# Antibody substitutions at an acidic site on an outer membrane lipoprotein-sorting protein

A loop aspartate, met by both an arginine and a threonine of the starting antibody, marks this site on an outer membrane lipoprotein-sorting protein from Bacteroidota. The site also holds other acidic residues and a patch of methionine, tyrosine and proline.

Target: MKFLNISSLYGITFLFFSTICSGQSTDLKLKKLTERTKKSMQLDYILEKEESCDLNNDQKKDVILVYKPKNIDKELESLDTPVILLLSQNNDYIKLSNSNILYSYIPDNSVLENNLVTKNEYFTLEQTEGNGSNKRKTYITFKFEKGSKQLLLSKYGIETSFPGKNKIVTKTQLFSIKDFGKIKFEDFNTETISSLVK

Starting antibody Fv: VH: EVQLVESGAEVKKPGSSVKVSCKASGGSFLQGIISWVRQAPGQGLEWMGRITPLASGTRYAQKFQGRVTITADESTSTAYMELSSLRSEDTAVYYCARTETNRSSYGLAYWGQGTTVTVSS VL: QSALTQPASVSGSLGQSVTISCTGTSSDFGSYFRASWYQQHPGKAPNLMIYDTNRASGVSNRFSGSKSGNTASLTISGLQAEDEADYYCSSLAEMGRRVFGGGTKLTVL

All structures and binding outcomes here are computed, not measured. Numbering runs sequentially along each chain, and the best design so far is called the incumbent.

## Trial 1: Asn102→Pro/Gly96→Asn

Against the starting design, the predicted binding of heavy-chain Asn102→Pro/light-chain Gly96→Asn is judged far worse. Asn102, in CDR-H3, rests against target Asp44 and hydrogen-bonds to it, while Gly96 in CDR-L3 has no lasting contact. The variant cannot be placed reliably on the target. Proline may distort the loop, but its effect is not isolated.

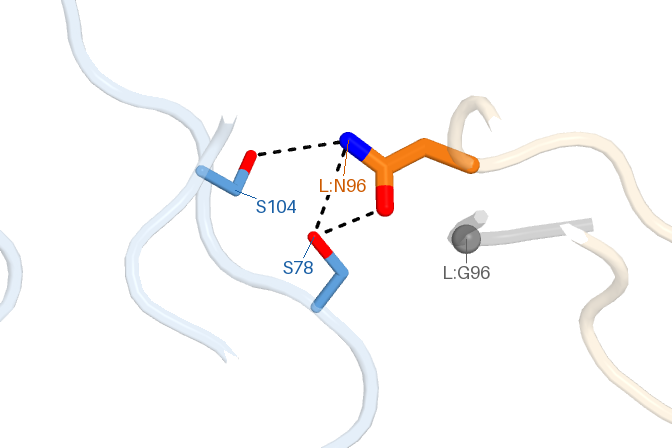
Light-chain Gly96→Asn with target Ser78 and Ser104, showing the old residue in gray, the new in orange and the target in blue. Only one of the repeated predictions is pictured each time, with dashes for its possible hydrogen bonds; the text follows the consensus of the predictions, so the two can differ.

## Trial 2: Arg103→Tyr/Ser104→Ile/Arg34→Thr

Under heavy-chain Arg103→Tyr/Ser104→Ile and light-chain Arg34→Thr, predicted affinity falls sharply. In the incumbent, Arg103 and Arg34 form salt bridges with target Asp44 and Glu75 respectively, and heavy-chain Ser104 grazes target Glu77. No dependable complex emerges, plausibly because neutral side chains cannot replace those charge pairs.

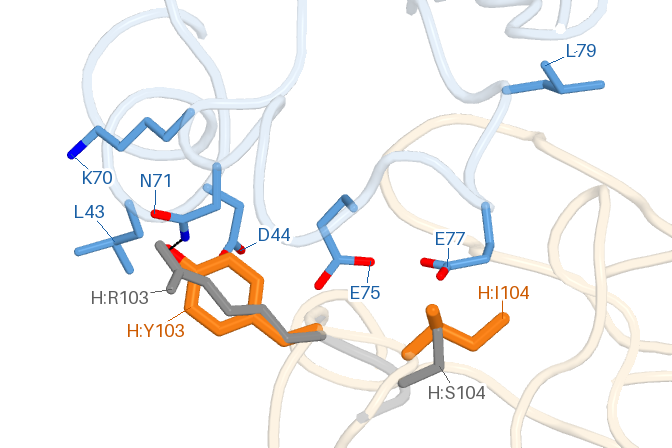
Heavy-chain Arg103→Tyr/Ser104→Ile with target Leu43, Asp44, Glu75 and Glu77.

## Trial 3: Asn102→Ile/Glu94→Lys/Met95→Gly

Following heavy-chain Asn102→Ile and light-chain Glu94→Lys/Met95→Gly, the modelled complex is more stable. Ile102 loses the hydrogen bond to target Asp44 but still lies against it. Light-chain position 94 has no persistent contact before or after, and Gly95 gives up methionine's faint touch on target Glu191. These contacts do not explain the gain, though a more positive CDR-L3 may suit an acidic surface. All three substitutions are carried forward.

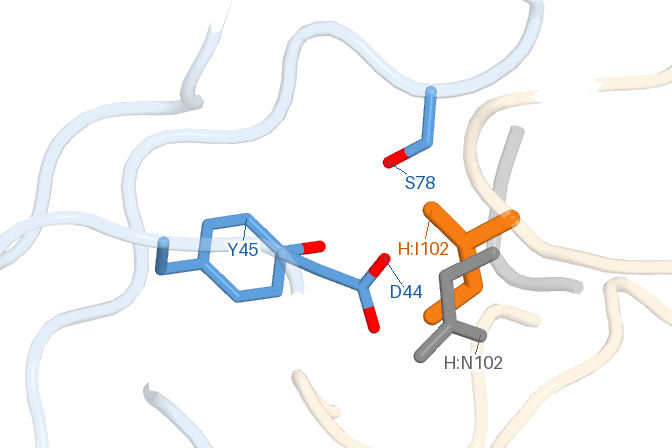
Heavy-chain Asn102→Ile with target Asp44, Tyr45 and Ser78.

## Trial 4: Gly57→Thr/Ile102→Arg

The heavy-chain Gly57→Thr/Ile102→Arg variant is predicted to bind far worse than the new incumbent. Gly57 in CDR-H2 skims target Asp80 and Ser99, and Ile102 leans on target Asp44. Arginine might seem a natural partner for that aspartate, yet no convincing binding mode results. Either larger side chain could cause crowding.

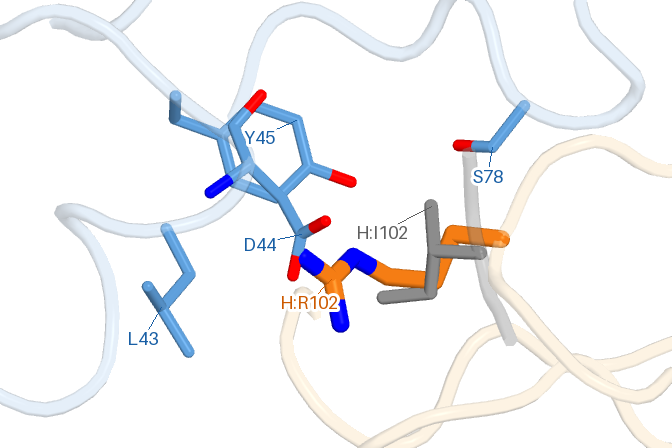
Heavy-chain Ile102→Arg, laid onto the incumbent's pose, with target Leu43, Asp44 and Tyr45.

## Trial 5: Gly57→Asn/Tyr106→Asp/Leu92→Tyr

Under heavy-chain Gly57→Asn/Tyr106→Asp and light-chain Leu92→Tyr, computed affinity drops steeply. In the incumbent, target Glu77 sits against Leu92 and just reaches Tyr106. The variant's contacts are uncertain, but Asp106 could repel that glutamate, and the other substitutions add bulk where there may be little room.

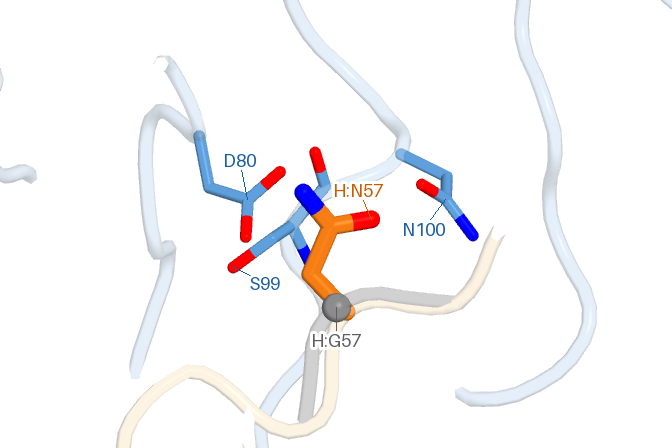
Heavy-chain Gly57→Asn, laid onto the incumbent's pose, with target Asp80, Ser99 and Asn100.

## Trial 6: Gly57→His/Ser105→Met

Following heavy-chain Gly57→His/Ser105→Met, the complex is predicted to be much less stable. Both original residues make only glancing contacts, Ser105 with target Glu77, and the variant has no well-defined placement. The similar results with threonine, asparagine and histidine suggest that position 57 needs glycine's small size or backbone freedom, although it never changes alone.

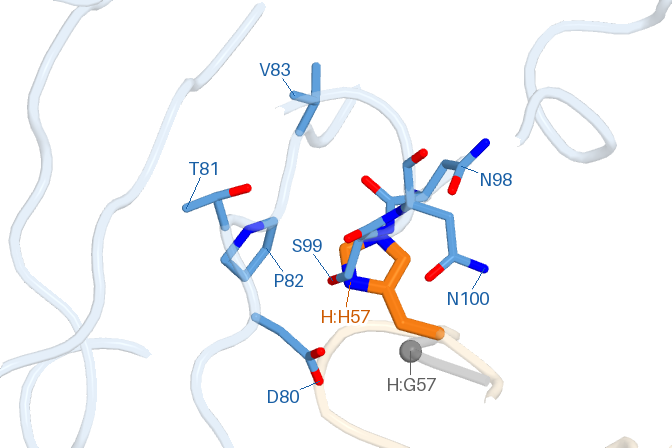
Heavy-chain Gly57→His, laid onto the incumbent's pose, with target Asp80, Pro82 and Ser99.

## Trial 7: Leu54→Asn/Ser56→His/Arg103→Asn

Modelled binding of heavy-chain Leu54→Asn/Ser56→His/Arg103→Asn is judged far worse than the incumbent's. Leu54 covers target Ser40, Met41 and Tyr45, and Ser56 hydrogen-bonds to target Ser97. Besides its salt bridge, Arg103 contacts target Leu76 and hydrogen-bonds to the backbone of target Leu43. The new arrangement is unresolved, but asparagine probably replaces neither leucine's nonpolar surface nor arginine's reach and charge.

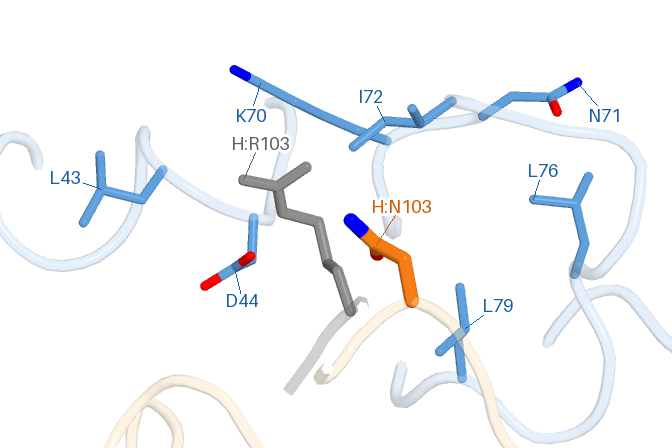
Heavy-chain Arg103→Asn with target Leu43, Asp44 and Leu76.

## Trial 8: Arg50→Ser/Arg59→Asn/Leu92→Arg

Under heavy-chain Arg50→Ser/Arg59→Asn and light-chain Leu92→Arg, expected affinity goes down greatly. Both CDR-H2 arginines form salt bridges with target Asp80 in the incumbent, and Leu92 adjoins target Glu77. The variant finds no credible fit, suggesting that a charge added in CDR-L3 cannot stand in for those at Asp80.

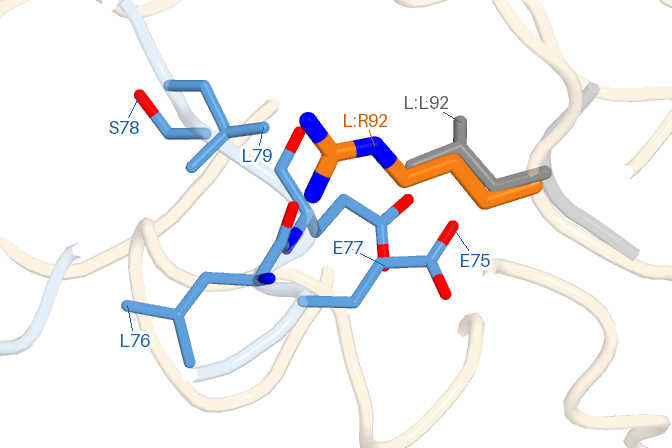
Light-chain Leu92→Arg, laid onto the incumbent's pose, with target Glu75, Leu76 and Glu77.

## Trial 9: Ile33→Trp/Thr52→Tyr

Following heavy-chain Ile33→Trp/Thr52→Tyr, the computed complex is far less stable. Ile33 in CDR-H1 fits against target Glu77 and Ser78, while Thr52 hydrogen-bonds to target Asp80. No new contacts can be assigned with confidence. Large aromatic rings may keep this target loop from seating.

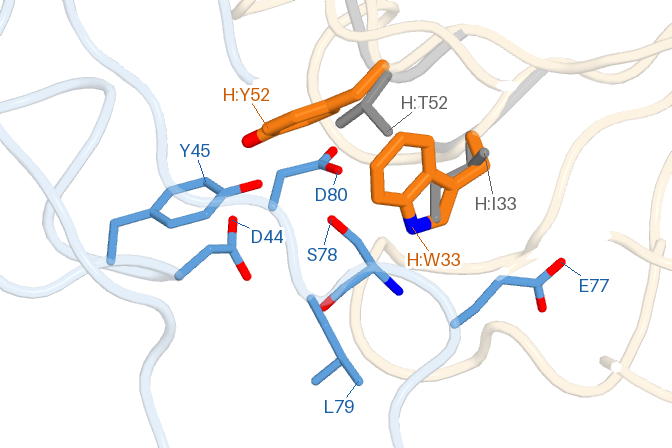
Heavy-chain Ile33→Trp/Thr52→Tyr, laid onto the incumbent's pose, with target Glu77, Ser78 and Asp80.

## Trial 10: Leu54→Ser/Arg103→Tyr

The heavy-chain Leu54→Ser/Arg103→Tyr variant is predicted to bind much worse than the incumbent. It removes the nonpolar side chain at target Met41 and Tyr45 along with the charge paired with target Asp44, leaving its orientation in doubt. Either loss could be responsible.

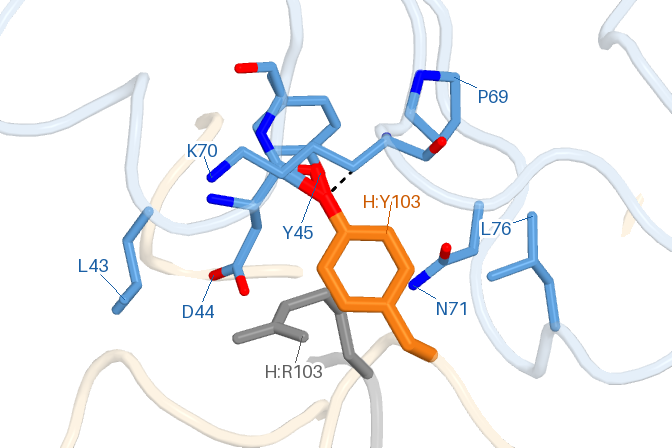
Heavy-chain Arg103→Tyr with target Leu43, Asp44 and Leu76.

## Trial 11: Arg50→His/Thr52→Arg/Thr58→His

Under heavy-chain Arg50→His/Thr52→Arg/Thr58→His, modelled affinity falls heavily. In the incumbent, Arg50 and Thr52 engage target Asp80, and Thr58 hydrogen-bonds to target Asn100. The variant yields no trustworthy structure despite its new arginine, perhaps because a salt bridge depends on geometry as well as charge.

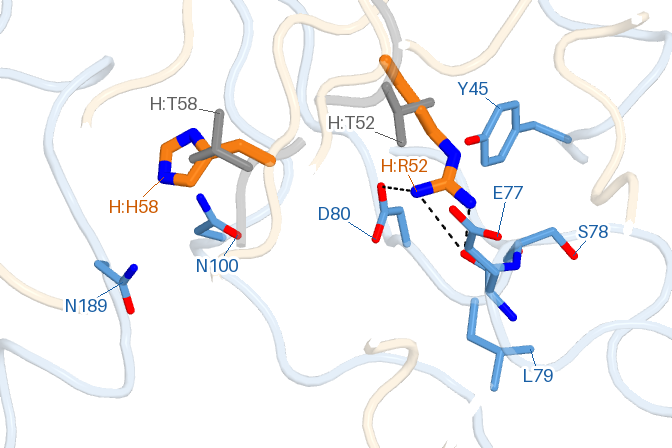
Heavy-chain Thr52→Arg/Thr58→His with target Tyr45, Asp80 and Asn100.

## Trial 12: Ser56→Lys/Arg103→Leu

Following heavy-chain Ser56→Lys/Arg103→Leu, the complex is expected to be far less stable. Its geometry is uncertain, but leucine cannot reproduce arginine's polar bonds to target Leu43 and Asp44, and lysine may be too long for serine's place beside target Ser97. Together with the tyrosine and asparagine variants, this suggests a need for charge at position 103.

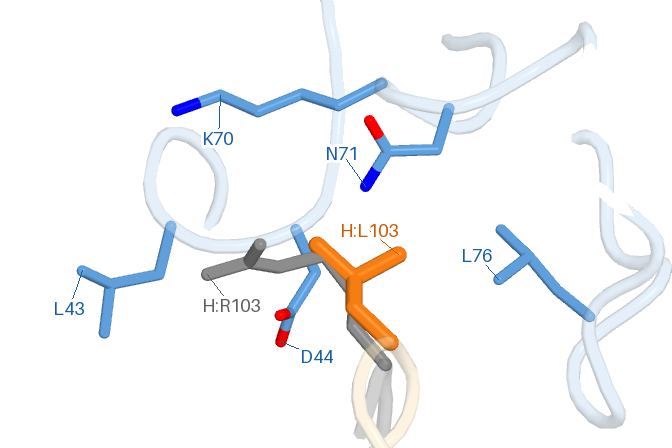
Heavy-chain Arg103→Leu with target Leu43, Asp44 and Leu76.

## Trial 13: Gln31→His/Ala55→Phe

Predicted binding of heavy-chain Gln31→His/Ala55→Phe is judged far better than the incumbent's. Ala55 contacts target Tyr45 and Pro82, and its backbone hydrogen-bonds to target Ser99. Phe55 loses that bond but spreads across target Met41, Tyr45, Asp80, Pro82 and Ser99. His31 settles against target Ser40, whereas Gln31 only brushes target Leu43.

Elsewhere, light-chain Tyr32 gains contact with target Pro107, while heavy-chain Thr52 and Ser56 lose their hydrogen bonds to target Asp80 and Ser97. Burial of the phenyl ring plausibly outweighs these losses, although histidine may share the credit. Both substitutions are carried forward.

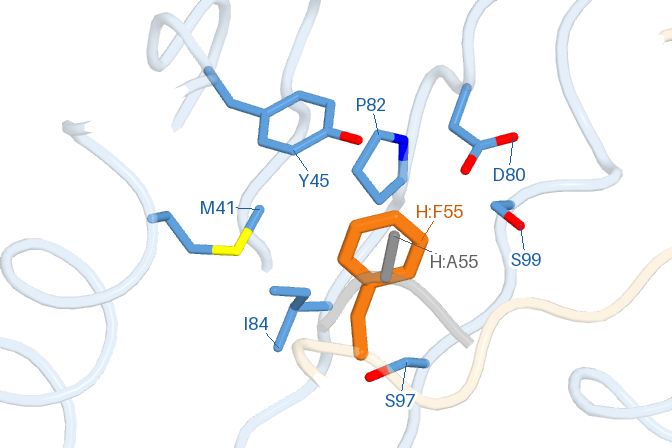
Heavy-chain Ala55→Phe with target Met41, Tyr45, Asp80, Pro82 and Ser99.

## Trial 14: Arg59→Ile/Leu92→Gly

Under heavy-chain Arg59→Ile/light-chain Leu92→Gly, predicted affinity goes down. Arginine's salt bridge to target Asp80 and hydrogen bond to target Asn100 dwindle to marginal contacts. Gly92 loses leucine's fit against target Glu77 and scarcely reaches target Leu76, and light-chain Arg97 loses its salt bridge to target Glu191. New contacts, including those of light-chain Tyr32 with target Leu76 and Ile106, apparently do not compensate. The incumbent stays.

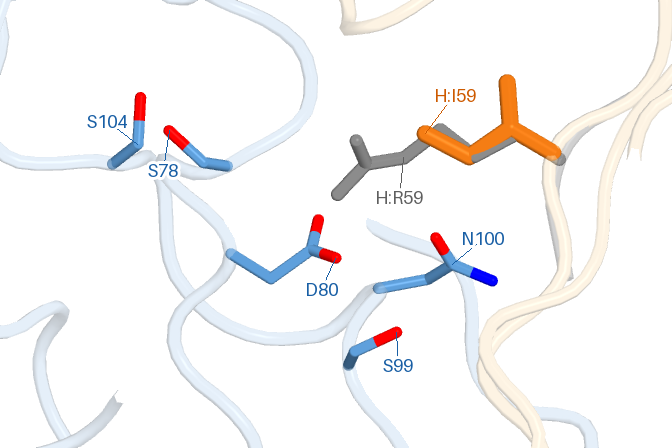
Heavy-chain Arg59→Ile with target Asp80 and Asn100.

## Trial 15: Thr52→Ile/Ala93→Ser

Following heavy-chain Thr52→Ile/light-chain Ala93→Ser, the modelled complex is more stable. Thr52 by now only grazes target Asp80, so its hydroxyl may be expendable. Ile52 lightly touches target Tyr45, Glu77, Ser78 and Asp80, and Ser93 just reaches target Leu76, where alanine has no steady contact.

Heavy-chain His31 and Arg50 gain hydrogen bonds to the backbones of target Ser40 and Glu77 respectively, while heavy-chain Arg59 loses its bond to target Asn100. The gain may reflect a resettling of the interface and cannot be assigned to either substitution. Both are kept.

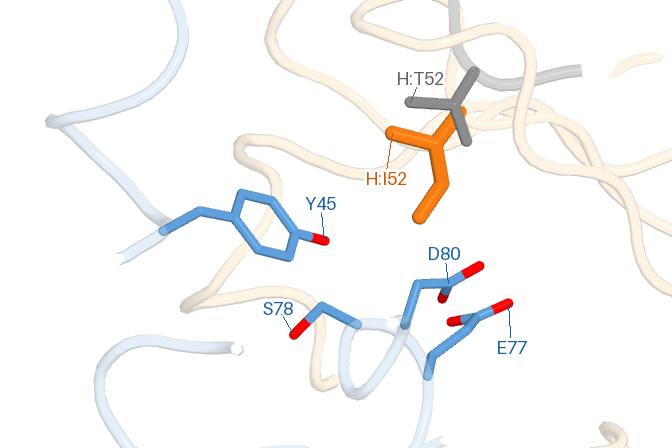
Heavy-chain Thr52→Ile with target Tyr45, Glu77, Ser78 and Asp80.

## What the target asks of a binder

The best design combines the substitutions of trials 3, 13 and 15. Its interface is confidently modelled, and it is predicted to bind far better than the start.

Final design: VH: EVQLVESGAEVKKPGSSVKVSCKASGGSFLHGIISWVRQAPGQGLEWMGRIIPLFSGTRYAQKFQGRVTITADESTSTAYMELSSLRSEDTAVYYCARTETIRSSYGLAYWGQGTTVTVSS VL: QSALTQPASVSGSLGQSVTISCTGTSSDFGSYFRASWYQQHPGKAPNLMIYDTNRASGVSNRFSGSKSGNTASLTISGLQAEDEADYYCSSLSKGGRRVFGGGTKLTVL

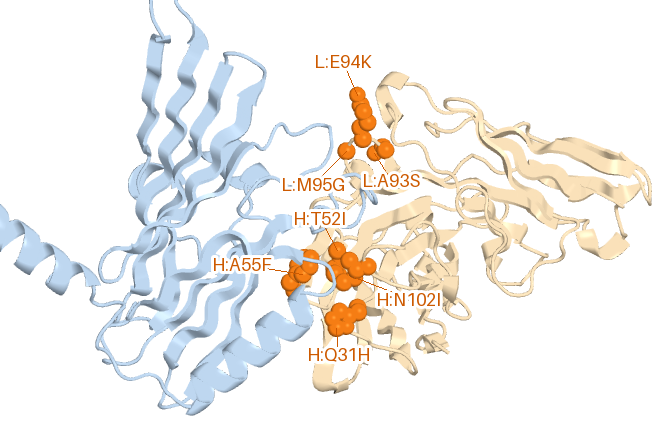
The whole final complex, with the target pale blue, the binder pale orange and side chains that differ from the start as orange spheres.

The predictions favor arginines facing the target's carboxylates: heavy-chain Arg50 and Arg59 at Asp80, heavy-chain Arg103 at Asp44, and light-chain Arg97 and Arg98 at Glu191 and Glu77 respectively.

They also favor nonpolar cover. Heavy-chain Leu54 and Phe55 together occupy the target's Met41, Tyr45 and Pro82 patch, with heavy-chain His31 bonding to the target backbone nearby. Isoleucine suits heavy-chain positions 33, 52 and 102, and light-chain Tyr32 and Leu92 meet target Leu76.

The disfavored variants remove arginines paired with target Asp44 or Asp80, make heavy-chain Leu54 polar, replace heavy-chain Gly57 or light-chain Leu92, or put much larger side chains at heavy-chain positions 33, 52 and 56. Because no substitution is tried alone, each of these cautions remains an inference.